Scientist: The surface our nanobody covers on this alphaproteobacterial cytochrome c is formed by several helices and their connecting loops.

The target is: MIRWLFAAALLSAIAPPASAEWTKNQRVRFVGSCIEGCQATPNLSGPGKAACPTACNCLADQGEKTMTPADFEEADKAAAKDKMTPKMDELAKHFPACARQALGR

The starting binder is: QVQLVESGGGLVQAGGSLRLSCTASGRTSGIASMAWFRQAPGKEREFLATVNWIDDNTYYMDSVKGRFTISRDKGKNTVYLQMDSLKPEDTAVYYCTAWVIGIRWRVYWGQGTQVTVSS

Predicted structure:
Amino acid sequence: MIRWLFAAALLSAIAPPASAEWTKNQRVRFVGSCIEGCQATPNLSGPGKAACPTACNCLADQGEKTMTPADFEEADKAAAKDKMTPKMDELAKHFPACARQALGR
Amino acid sequence: QVQLVESGGGLVQAGGSLRLSCTASGRTSGIASMAWFRQAPGKEREFLATVNWIDDNTYYMDSVKGRFTISRDKGKNTVYLQMDSLKPEDTAVYYCTAWVIGIRWRVYWGQGTQVTVSS
Repeated sequence: MIRWLFAAALLSAIAPPASAEWTKNQRVRFVGSCIEGCQATPNLSGPGKAACPTACNCLADQGEKTMTPADFEEADKAAAKDKMTPKMDELAKHFPACARQALGR
Repeated sequence: QVQLVESGGGLVQAGGSLRLSCTASGRTSGIASMAWFRQAPGKEREFLATVNWIDDNTYYMDSVKGRFTISRDKGKNTVYLQMDSLKPEDTAVYYCTAWVIGIRWRVYWGQGTQVTVSS
């Protein structure tokens, strides 16, 4: 009887690229403002309002992949002057998908 | 960074109809809702109707429900206000607004379009 011993091959974990994480203060400011704005849109349904925290965290997760902490502060400084940076405009394009996901759609 | 342009206003007889349009331009990818307001001479600005991109809901104030219809064209970043059975009391400047996603959510206003309903 030939017993085949399968040696468990340890897969070398290829570490994924480190995401560009925002500071905790930056993320809290972003998500807080996002939830407030999302829930303040006129005539949003009860389920729609309940989805705002999940949708906003989805958007923040995307922002941490595409915007550095410095990009965040640049965008916030621009927003104080009623301007949107190109990186923030690109991030905003992800919100419809985040909202659909949060609504289970 | 978002510009709203209203059109379709004018002079109309009581009982008539008008269709207003509002087109958003600039950095429009973050629009979450659009709405119509009006302001008659000597009165405060009055909310009329809204459509929300988040859940596709519409809402109307009782004063216009059944006479006015809000609709949108997703492909053109355009919202419409169909106004039927117009009354002299509907005479006002009509404004379009948009709620837009950003680091700070913003509300933008159009310049307004005049609607005048004659007896």

Numbering runs sequentially along each chain, without an antibody scheme. What sits where?

Colleague: The binder's CDR3 lies against the helices, CDR2 meets the target loop from Thr41 to Ser45, and CDR1 sits near target Asp89. All the structures and binding changes here are computed, not measured. Each step is compared with the reference, the best design so far.

Scientist: How do W99R and R104Y together, both in CDR3, change affinity?

Colleague: They probably raise it, so the pair becomes the reference. Trp99 rests against target Thr41 and Pro42, while Arg99 keeps Pro42 and hydrogen-bonds to Thr41 and the Gly37 backbone. Tyr104 replaces arginine's salt bridge to target Asp76 with a hydrogen bond and close contact. Neither mutation can be credited alone.

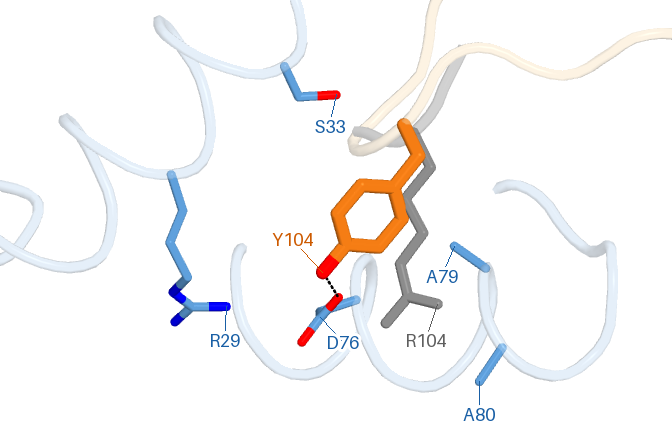
R104Y near target Asp76, Ala79 and Ala80, with the old side chain gray, the new one orange and target residues blue. In every panel, a dashed line is a polar contact in that particular model; the text counts only contacts that most of the models share.

Scientist: Is the I103N variant, in CDR3, worth pursuing?

Colleague: No, it is predicted to bind far worse. Binder Ile103 fills a largely nonpolar pocket lined by target Phe30, Phe72, Ala75, Asp76 and Met88. Asparagine's placement is too uncertain to describe, but burying a polar amide there is plausibly costly.

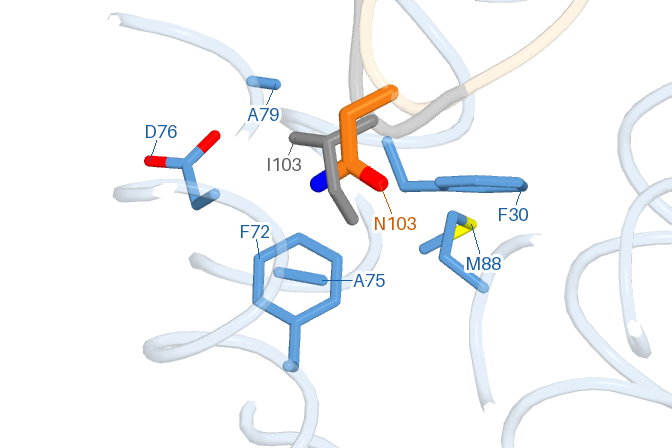
I103N with target Phe30, Phe72, Ala75 and Met88.

Scientist: Is I101L, also in CDR3, favourable or unfavourable?

Colleague: Favourable in the prediction, and it joins the reference. Isoleucine contacts target Phe95, whereas leucine reaches target Leu59 as well. Branching farther from the backbone seems to suit this hydrophobic patch.

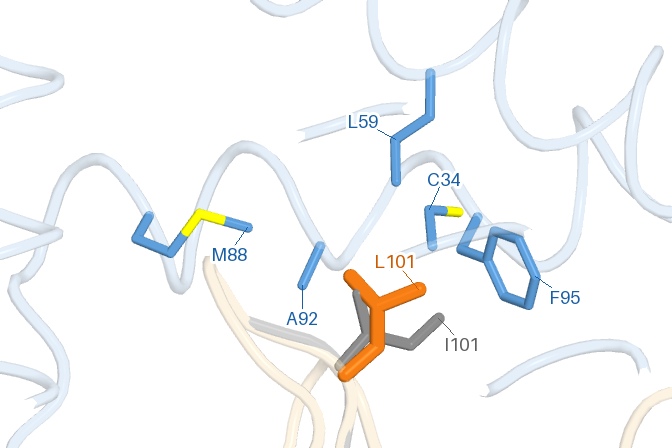
I101L beside target Leu59 and Phe95.

Scientist: What does R106Q in CDR3 do to affinity?

Colleague: It probably lowers it, so Arg106 stays. Glutamine keeps the hydrogen bond to the target's Ala79 backbone but, being neutral, loses the salt bridge with Asp82. That suggests the charge matters.

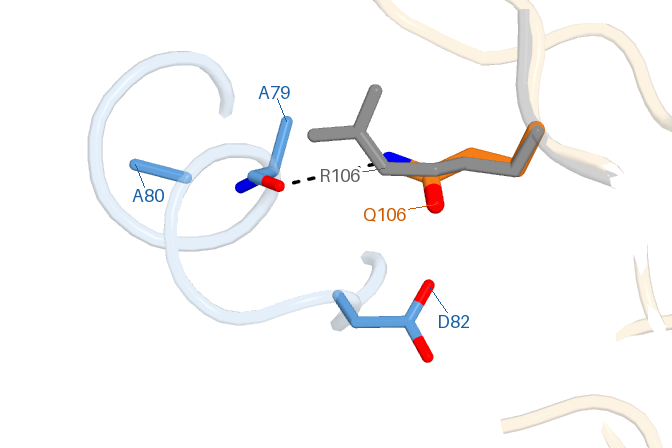
R106Q near target Ala79 and Asp82.

Scientist: Is D55Y in CDR2 worth pursuing?

Colleague: No, its predicted binding is weaker. Asp55 lies against target Leu44 and hydrogen-bonds to both the backbone and side chain of Ser45. Tyrosine instead finds the target's Ala99 backbone and Leu103, which apparently does not make up for leaving the loop.

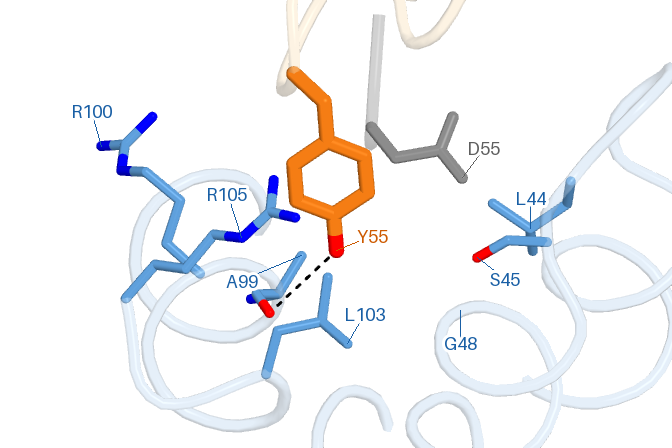
D55Y among target Leu44, Ser45, Ala99 and Leu103.

Scientist: And is D55H favourable or unfavourable?

Colleague: Strongly unfavourable, as modelled. Histidine also gives up Leu44 and Ser45, and only grazes target Leu103 and Arg105. Aspartate stays, its short carboxylate seemingly fitting the loop better than either ring.

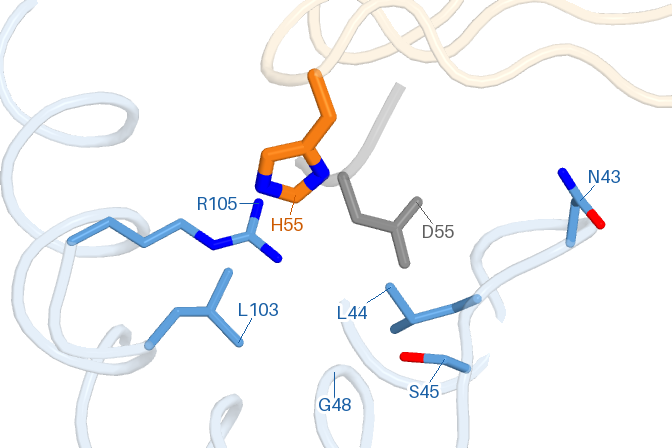
D55H near target Leu44, Ser45, Leu103 and Arg105.

Scientist: How does T58Y in CDR2 affect affinity?

Colleague: It probably raises it, and Tyr58 enters the reference. Thr58 hydrogen-bonds through its backbone to target Asn43, while tyrosine hardly meets that residue. The contacts do not explain the gain.

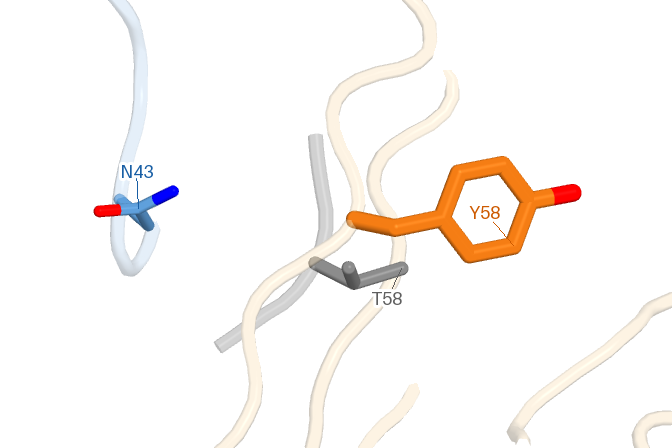
T58Y beside target Asn43.

Scientist: Is the CDR3 variant W105Q worth taking further?

Colleague: No, it is expected to bind far worse. Trp105 covers target Gly37, Cys38 and Phe95 and hydrogen-bonds to the backbone at Ser33 and Cys34. Glutamine retains only the Gly37 contact. It can donate hydrogen bonds too, but presumably cannot replace the broad indole face.

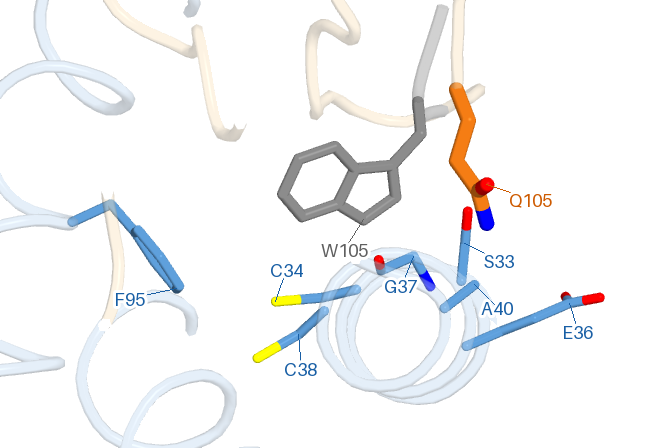
W105Q with target Ser33, Cys34, Gly37, Cys38 and Phe95.

Scientist: Would you call I103P favourable or unfavourable?

Colleague: Very unfavourable, by prediction. Proline still touches target Ala75, Asp76 and Met88, adds Ala79 and hydrogen-bonds through its backbone to Ser33, but no longer reaches Phe72. It may underfill the pocket or strain CDR3.

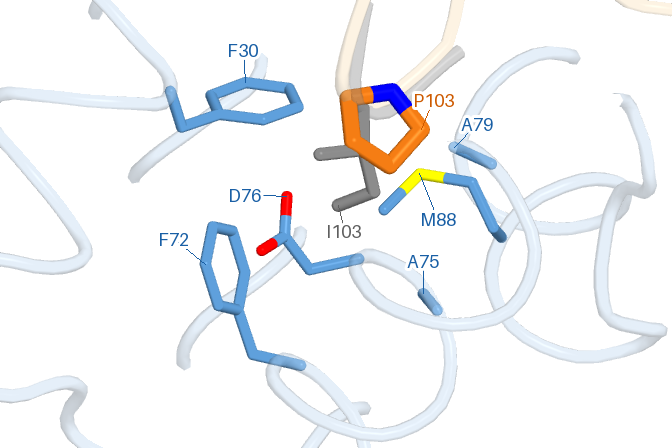
I103P with target Phe72, Ala75, Ala79 and Met88.

Scientist: How does I103F change affinity?

Colleague: It probably lowers it. Phenylalanine keeps isoleucine's partners and adds target Ala79, yet the binder's Gln1, Arg27 and Ser29 lose contacts elsewhere. The bulkier ring may shift how the whole binder sits, so isoleucine remains.

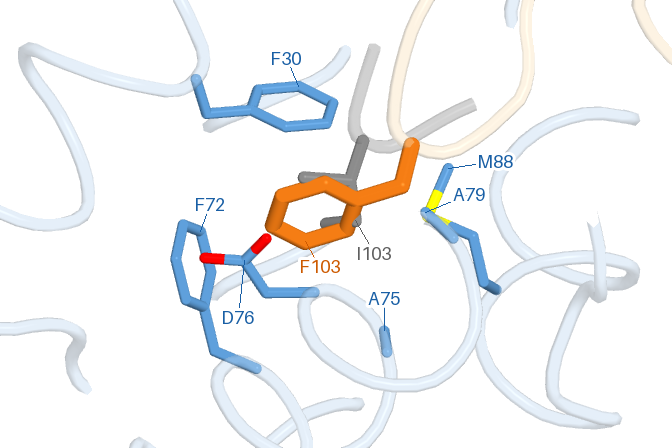
I103F with target Phe72, Ala75, Ala79 and Met88.

Scientist: Is R99L worth pursuing?

Colleague: No, it is predicted to bind worse. Leucine touches target Thr41 but loses arginine's hydrogen bond to the Gly37 backbone and its Pro42 contact. Binder Trp105 also loses its hydrogen bonds. A long polar side chain seems the better fit, and Arg99 stays.

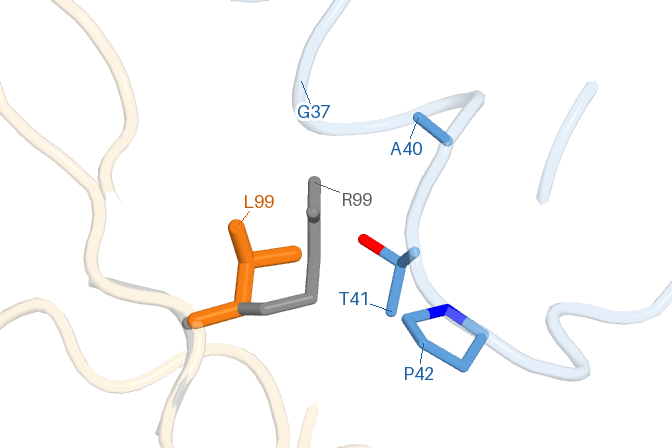
R99L near target Gly37, Thr41 and Pro42.

Scientist: Is S29Y in CDR1 favourable or unfavourable?

Colleague: Neither, it looks neutral in the prediction, so serine remains. Tyrosine loses the side-chain hydrogen bond to target Asp89 and the Ala92 contact. It still touches Asp89 and Lys93, and the binder's backbone still bonds to Asp89, which may be enough.

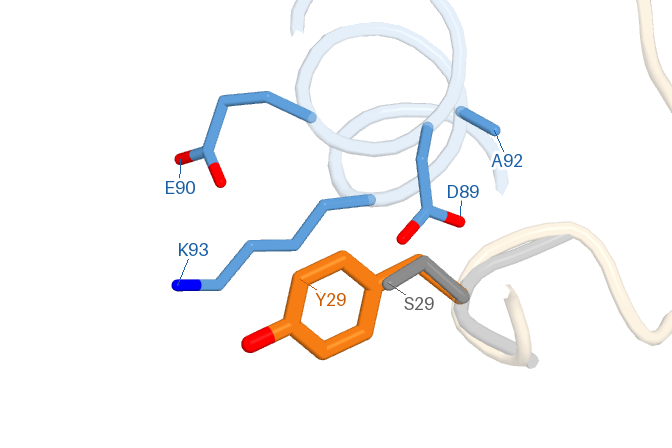
S29Y beside target Asp89, Ala92 and Lys93.

Scientist: What does Y59L in CDR2 do to affinity?

Colleague: It probably leaves it about the same, and the reference keeps Tyr59. Both side chains lean against target Asn43, so the ring and hydroxyl appear dispensable.

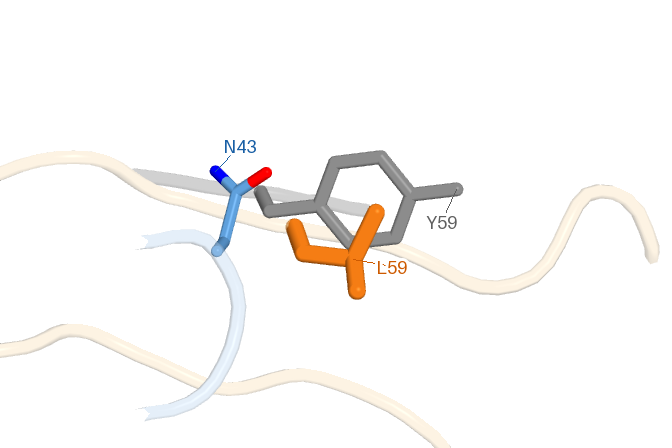
Y59L beside target Asn43.

Scientist: Is G102L in CDR3 worth pursuing?

Colleague: No, predicted binding is far weaker. Gly102 lightly brushes target Phe30, Met84 and Met88. Leucine settles against Met84, but binder Leu101 loses target Leu59 and binder Ile103 loses Met88. An added side chain seems to displace its neighbours.

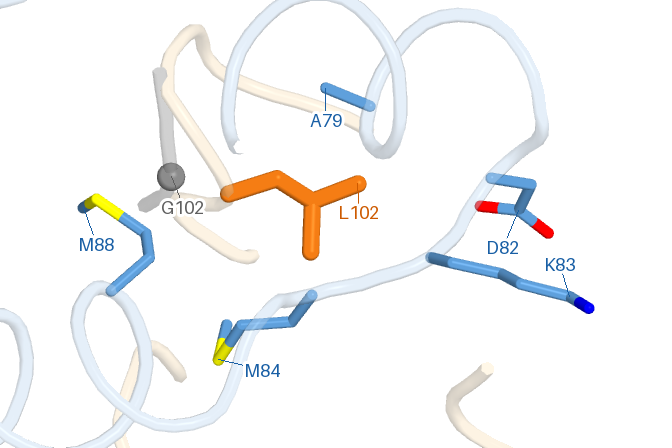
G102L near target Met84 and Met88.

Scientist: What about G102L together with R27G in CDR1, favourable or unfavourable?

Colleague: Strongly unfavourable in the model, so neither is kept. Arg27 hydrogen-bonds to the target's Met84 backbone and contacts Pro86 and Asp89, which glycine largely gives up. Leu102 meets target Ala79, Asp82 and Met84, while binder Leu101 leaves target Leu59 and Phe95. Since G102L alone fares far worse too, the effect of R27G is unclear.

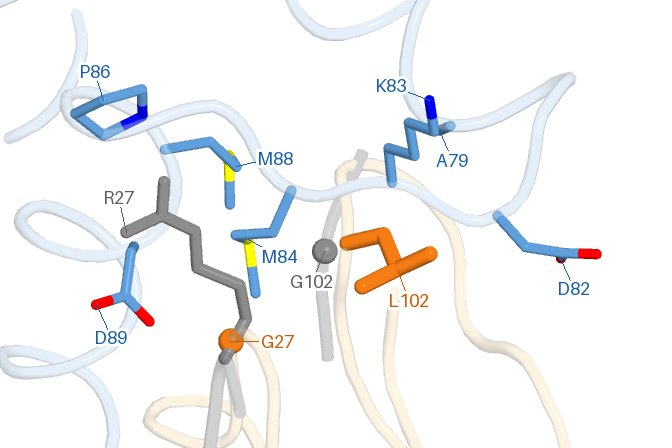
R27G and G102L near target Asp82, Met84, Pro86 and Asp89.

Scientist: How does I103L change affinity?

Colleague: Probably very little, so isoleucine stays. Leucine keeps the same pocket contacts and also touches target Phe30. Set beside asparagine, proline and phenylalanine, this suggests the pocket prefers a medium-sized, branched hydrocarbon.

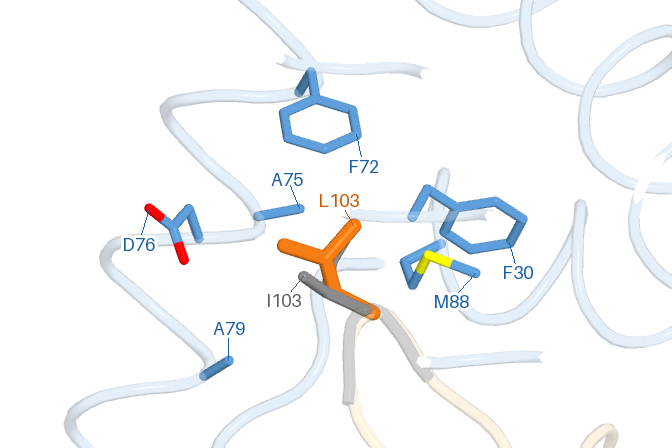
I103L with target Phe30, Phe72, Ala75 and Met88.

Scientist: Is the variant with S29H and A32G, both in CDR1, worth pursuing?

Colleague: Not for binding, which is predicted to be about unchanged, so the reference stands. His29 reproduces serine's hydrogen bonds to target Asp89 and its contacts with Ala92 and Lys93. Ala32 has no consistent target partner, and Gly32 only skims Thr41. Their separate effects are unknown.

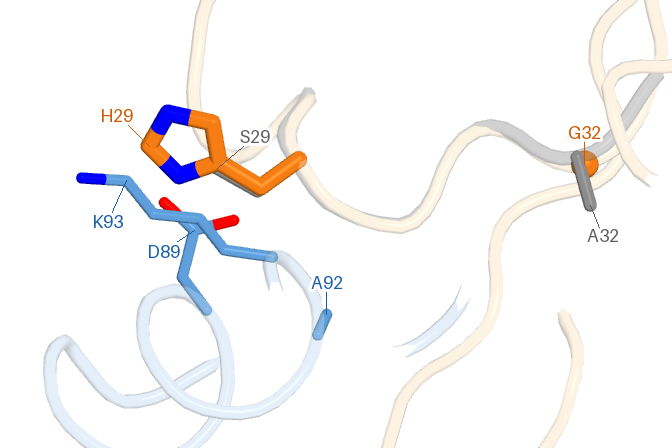
S29H and A32G, shown with target Asp89, Ala92 and Lys93.

Scientist: Which design is best overall?

Colleague: The one carrying T58Y, W99R, I101L and R104Y. It is predicted to bind far better than the start, with a confidently modelled interface.

Its sequence is: QVQLVESGGGLVQAGGSLRLSCTASGRTSGIASMAWFRQAPGKEREFLATVNWIDDNYYYMDSVKGRFTISRDKGKNTVYLQMDSLKPEDTAVYYCTARVLGIYWRVYWGQGTQVTVSS

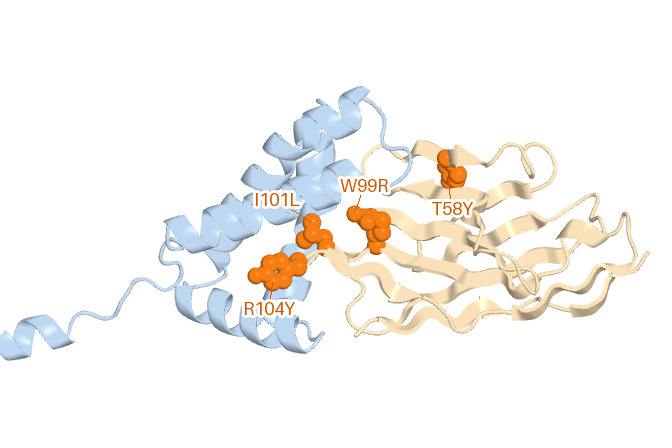
The final complex, with the target pale blue, the binder pale orange and side chains that differ from the start as orange spheres.

Scientist: So what does this target want from a binder?

Colleague: The predictions favour a closely fitted hydrophobic CDR3. That means leucine at binder position 101 against target Leu59 and Phe95, glycine at 102, isoleucine or leucine at 103 in the pocket by target Phe72 and Met88, and tryptophan at 105 over target Gly37 and Cys38.

Around that core, they favour specific polar partners: binder Arg99 for the target's Gly37 backbone, binder Arg106 for target Asp82, and binder Asp55 for target Ser45. Binder Tyr104 is supported only together with Arg99, and Tyr58 helps for unclear reasons. Binder positions 29 and 59 tolerate the replacements tried.

The changes predicted to cost binding, and so to avoid, are asparagine, proline or phenylalanine at binder position 103, bulk at 102, glutamine at 105 or 106, leucine at 99, and tyrosine or histidine at 55.